Recognition of the curli assembly protein CsgC by a nanobody

The surface in question on CsgC, a curli assembly protein from Burkholderiaceae, comprised several β-strands, adjoining loops and the amino-terminal segment. It mixed aromatic and aliphatic side chains with charged ones.

Target sequence: MLIADSNPAVWFDANSNQSQVVVVPYVEWAREARLEYQLNVVNSGRTGTSNVSQGGTLSVSPGRPQAVSTVRVTPQVGGSCEVDLTLREGDKEIGRYSYDCTAKK

Starting nanobody: EVQLVESGGGLVQAGGSLRLFCAASGFTVSSYPMAWLRQAPGKRREWVALISRSGNLSYADSVKDRFTISRDNAKNTVSLQMNSLKPEDTAIYFCARLGRSEGRLWGQGTQVTVSS

Residues were numbered sequentially along each chain, without an antibody numbering scheme. Every structure and every effect on binding was a computed prediction, and none was measured. Each mutant was made from, and compared with, the best design so far, called the reference. The first reference was the starting nanobody, which could not be placed reliably on CsgC.

Mutant 1. The nanobody received lysine in place of Ser52 and glutamine in place of Asn56, in CDR2, and tyrosine in place of Leu98, in CDR3. It ranked worse. All three side chains grew, but the binding mode remained uncertain, so no contact could explain the decline.

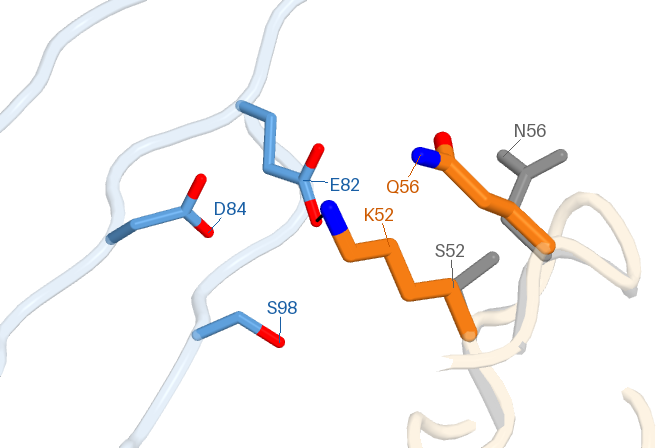
Lys52 and Gln56 near target Glu82, Asp84 and Ser98, with the old binder laid onto the new pose (old side chains gray, new ones orange, target residues blue). Throughout, dashed lines are the polar contacts of just the one model drawn; some don't hold up in repeat predictions, and the text doesn't count them.

Mutant 2. Leucine in place of Ser52, valine in place of Asn56 and glutamine in place of CDR3 Gly99 were predicted to be deleterious. CDR2 became more hydrophobic and CDR3 presumably less flexible, yet no dependable orientation emerged.

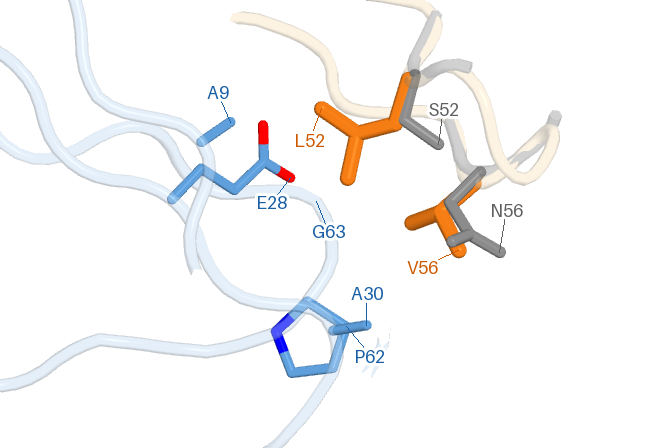
Leu52 and Val56 with target Ala9, Glu28 and Pro62, the old binder laid onto the new pose.

Mutant 3. With asparagine in place of Pro33 (CDR1), tyrosine in place of Arg53 (CDR2) and tryptophan in place of Arg104 (CDR3), the design ranked worse. It traded two positive charges for aromatic rings and still lacked a credible interface.

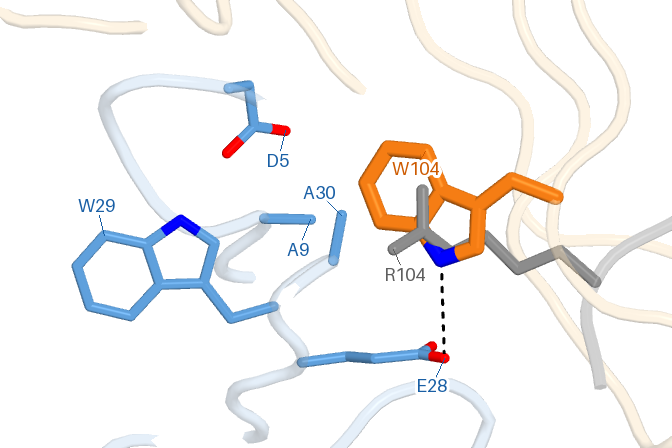
Tryptophan in place of Arg104, with target Asp5, Glu28 and Trp29.

Mutant 4. Glutamate in place of Pro33, tryptophan in place of CDR2 Leu50 and glutamine in place of CDR3 Glu102 also ranked worse. Moving an acidic group to CDR1 and adding bulk to CDR2 left the placement unresolved.

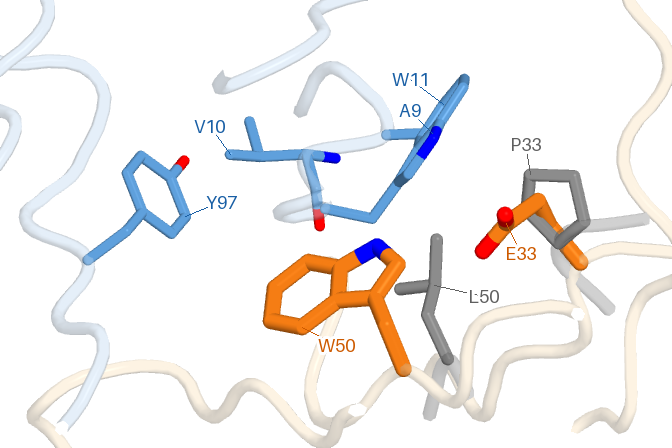
Trp50 and Glu33 of the binder, with target Ala9, Val10, Trp11 and Tyr97.

Mutant 5. Asparagine in place of Ser52, paired with lysine in place of CDR3 Ser101, was predicted to be deleterious. These longer polar side chains yielded no trustworthy contacts to interpret, and the starting nanobody remained the reference.

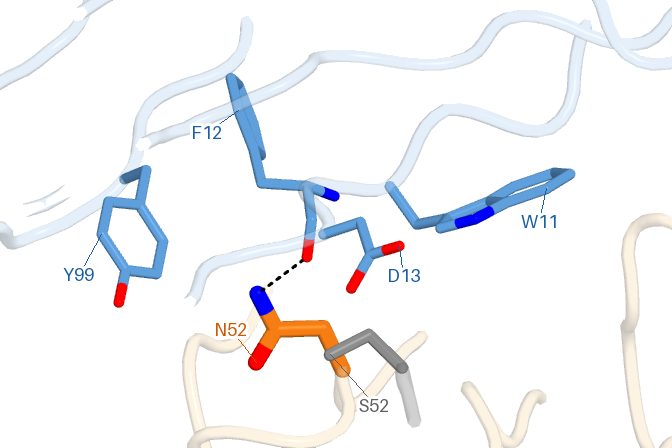
Asparagine in place of Ser52, with target Trp11, Phe12 and Asp13.

Mutant 6. Threonine in place of CDR2 Ser58 and tyrosine in place of Leu98 ranked far better, giving a new reference. A well-defined complex appeared. Thr58 hydrogen-bonded to the backbone of target Val10 and rested against Val10 and Phe12, while Tyr98 lay against target Ala9, Trp11 and Glu28. Threonine's added methyl group and tyrosine's broad ring plausibly suited this partly nonpolar strand. Neither mutation was tested alone, and Tyr98 had not sufficed alongside the other changes of mutant 1.

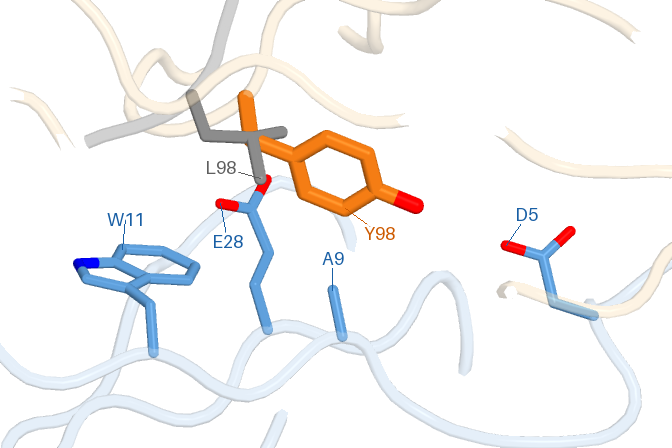
Tyrosine in place of Leu98, with target Ala9, Trp11 and Glu28.

Mutant 7. Leucine in place of Ser54 and histidine in place of Tyr59, both in CDR2, with threonine in place of Tyr98, ranked far worse. Leu54 met target Asp13, which serine had only grazed, and position 59 stayed marginal. Thr98 hydrogen-bonded to target Glu28 but gave up the ring's packing on Ala9 and Trp11. Binder Trp47 also lost target Tyr97, and Thr58 exchanged Phe12 for Tyr97. The new contacts, including one between binder Leu50 and target Ala9, apparently did not repay these losses.

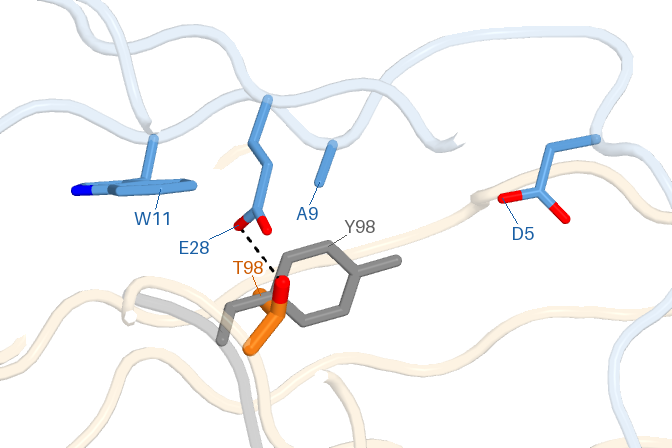
Threonine in place of Tyr98, with target Ala9, Trp11 and Glu28.

Mutant 8. Lysine in place of Pro33, isoleucine in place of Ser52 and valine in place of Asn56 were predicted to be strongly deleterious. In the reference, Pro33 and Ser52 had lain against target Trp11, Ser52 and Asn56 had hydrogen-bonded to the Phe12 backbone, and Asn56 had touched Tyr99. Aliphatic side chains could not make those hydrogen bonds, which may partly explain why the defined pose vanished.

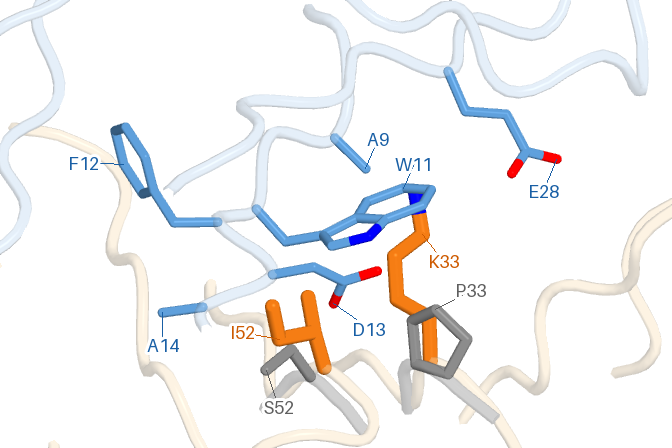
Lys33 and Ile52 laid onto the earlier pose, with target Trp11, Phe12 and Asp13.

Mutant 9. A design with lysine in place of Leu50, asparagine in place of Ser52 and lysine in place of Gly99 ranked far worse. Leu50 had adjoined target Trp11, and the Gly99 backbone had hydrogen-bonded to target Glu28. The mutant could not be docked with confidence, perhaps because added charge and bulk fitted poorly around the indole ring.

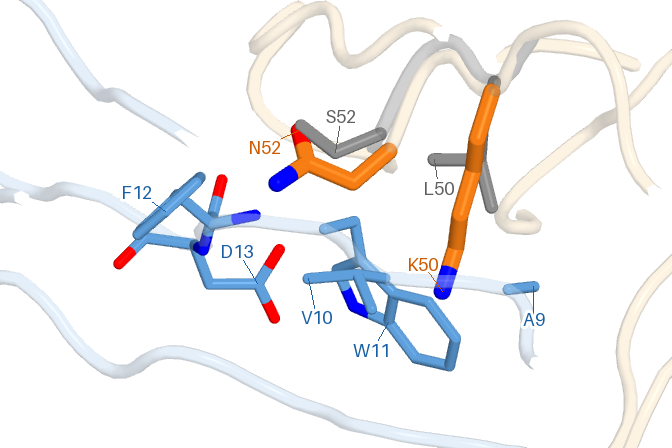
Asn52 and Lys50 laid onto the earlier pose, with target Val10, Trp11 and Phe12.

Mutant 10. Arginine in place of Leu50, aspartate in place of Ser52 and arginine in place of Asn56 likewise ranked far worse. Three neutral residues lining target Trp11 and Phe12 became charged, and the orientation turned uncertain. The cost of stripping water from those charges was a possible cause.

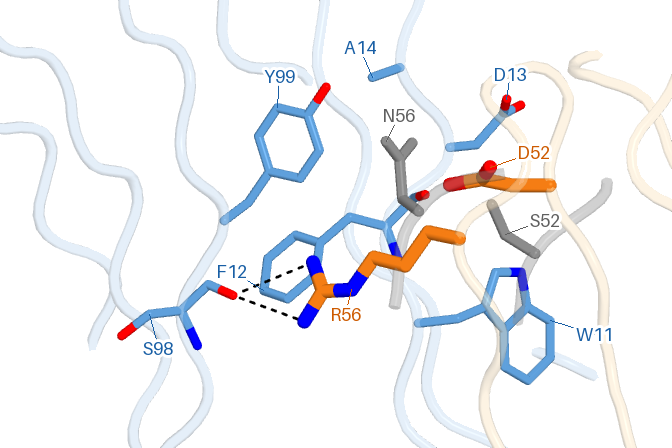
Arg56 and Asp52 of the binder, with target Trp11, Phe12 and Tyr99.

Mutant 11. Proline in place of Ser54, with leucine in place of CDR3 Arg100, was predicted to be strongly deleterious. Pro54 settled against target Asp13. Arg100 had skimmed target Glu28 and Gly63, and Leu100 merely skimmed Gly63 and Pro65. Binder Asp61 even moved away from the like charge of target Glu93. The contacts did not explain so large a decline.

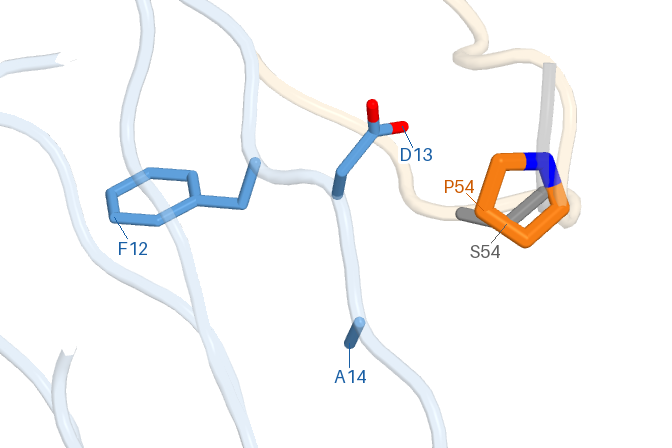
Proline in place of Ser54, with target Phe12, Asp13 and Ala14.

Mutant 12. Valine in place of Leu50 and threonine in place of Ser54 ranked far worse. Leu50 had met target Trp11, whereas Ser54 had only brushed Phe12, Asp13 and Ala14. Both replacements were conservative, though β-branched, and the loss of a reliable pose had no evident cause.

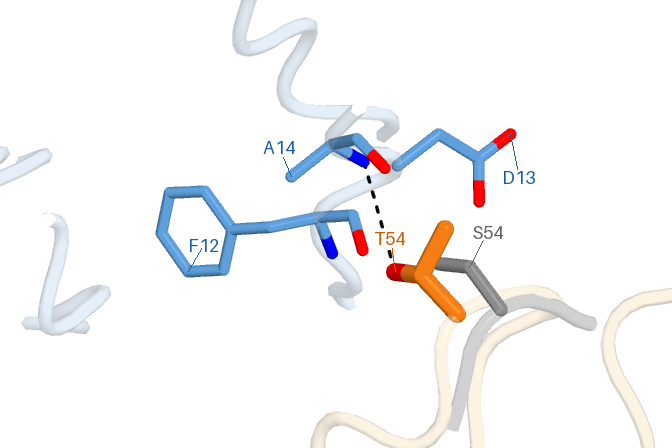
Threonine in place of Ser54, with target Phe12, Asp13 and Ala14.

Mutant 13. Alanine in place of Leu50, proline in place of Ser54 and isoleucine in place of Asn56 were together predicted to be beneficial, and became the reference. Ala50 made only slight contact with target Val10 and Trp11, while Pro54 pressed against Asp13 and Ala14. Ile56 surrendered asparagine's hydrogen bond but nestled against target Phe12 and Tyr99, a natural setting for an aliphatic group. In the framework, Leu37 gained target Leu2 and Ala4, and Arg44 gained Asp5. The bond from binder Gly99 to Glu28 and a salt bridge from Arg104 to Asp5 disappeared. Since Pro54 had also occurred in mutant 11, the gain probably depended on the combination.

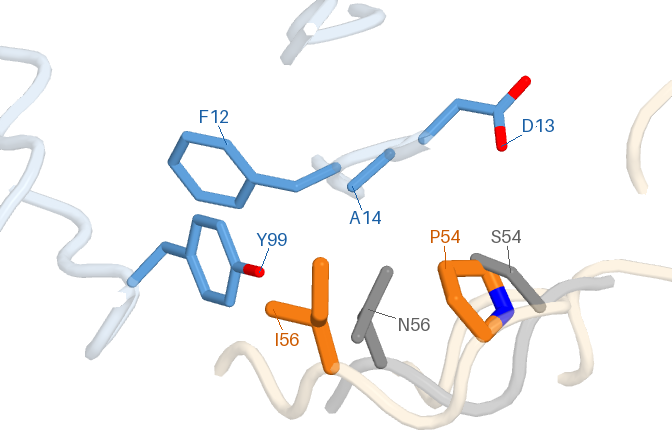
Ile56 and Pro54 of the binder, with target Phe12, Asp13, Ala14 and Tyr99.

Mutant 14. With glutamate in place of Pro33, tyrosine in place of Ile56 and phenylalanine in place of Tyr98, the nanobody ranked far worse. No secure pose survived. The mutations put a charge where proline had met target Trp11, enlarged the residue beside Phe12 and Tyr99, and removed a hydroxyl from the ring beside Glu28. Any of these could have been responsible.

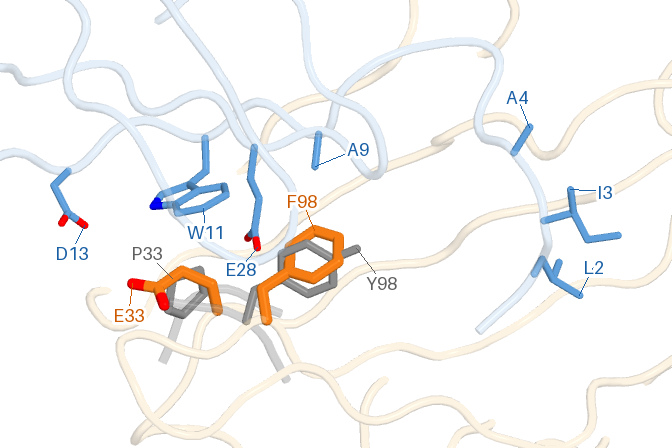
Phe98 and Glu33 of the binder, with target Ala9, Trp11 and Glu28.

Mutant 15. Leucine in place of Pro54 and phenylalanine in place of Arg104 were predicted to be strongly deleterious. Arg104 had leaned on target Met1 and formed a salt bridge with Glu28, which phenylalanine could not reproduce. Leucine also lacked the rigidity of the proline beside target Asp13 and Ala14. Either change might have unsettled the complex, which was no longer well defined.

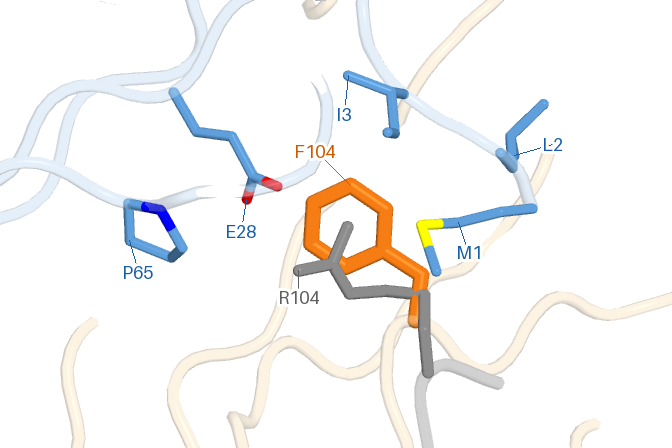
Phe104 laid onto the earlier pose, with target Met1, Leu2 and Glu28.

Mutant 16. Glutamate in place of CDR2 Leu57, leucine in place of Arg100 and proline in place of CDR3 Gly103 ranked better, and were carried forward. Position 57 stayed at the fringe of target Ser98, and position 103 had no persistent contact before or after. Arg100 had lacked a stable partner, but Leu100 reached the nonpolar rings of target Tyr26 and Pro65. It had not achieved this packing in mutant 11, so its surroundings seemed to matter, possibly including a loop stiffened by Pro103.

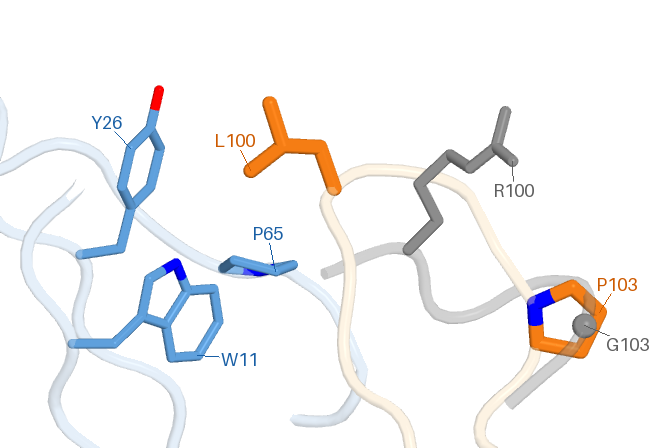
Leu100 and Pro103 of the binder, with target Trp11, Tyr26 and Pro65.

Mutant 17. Phenylalanine in place of Leu100 and tryptophan in place of Arg104 ranked far worse. The mutations enlarged the residue against target Tyr26 and Pro65 and removed the charge paired with Glu28, and the placement became unreliable. The parallel with mutant 15 suggested a role for that salt bridge, although Arg104 was never changed alone.

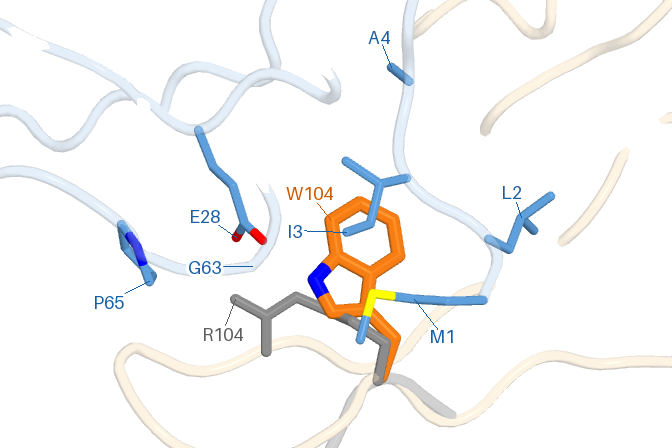
Trp104 laid onto the earlier pose, with target Met1, Glu28 and Pro65.

Mutant 16 was the best design overall, ranking far better than the start and having a confidently predicted interface. It differed by Ala50, Pro54, Ile56, Glu57, Thr58, Tyr98, Leu100 and Pro103.

Final nanobody: EVQLVESGGGLVQAGGSLRLFCAASGFTVSSYPMAWLRQAPGKRREWVAAISRPGIETYADSVKDRFTISRDNAKNTVSLQMNSLKPEDTAIYFCARYGLSEPRLWGQGTQVTVSS

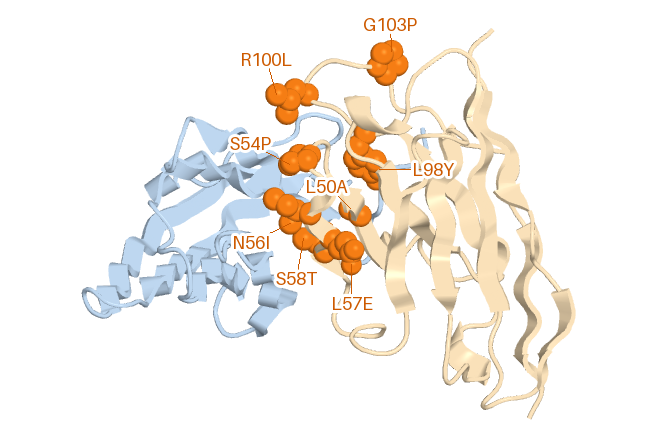
The final complex, with the target pale blue, the binder pale orange and side chains that differ from the start as orange spheres.

The predictions favored a binder that covered the target strand from Ala9 to Ala14 with neutral side chains. Binder Pro33, Ser52 and aromatic Tyr98 surrounded target Trp11, and the small hydroxyl residues Ser52 and Thr58 bonded to the strand's backbone. Compact Ala50 and Pro54 lay alongside, while aliphatic Ile56 met target Phe12 and Tyr99, and Leu100 met Tyr26 and Pro65. Positive charges faced the target's acids, with Arg53 at Asp13, Arg104 at Glu28 and Arg44 at Asp5. Framework Leu37, Arg45, Trp47 and Trp106 held the target's amino-terminal segment.

The predictions disfavored combinations that put charge at binder positions 33, 50 or 52, enlarged Ser52, or replaced Tyr98 or Arg104. Because mutations always came in groups, these preferences remained inferences, and Pro54 and Leu100 showed that the same residues could fare differently in different company.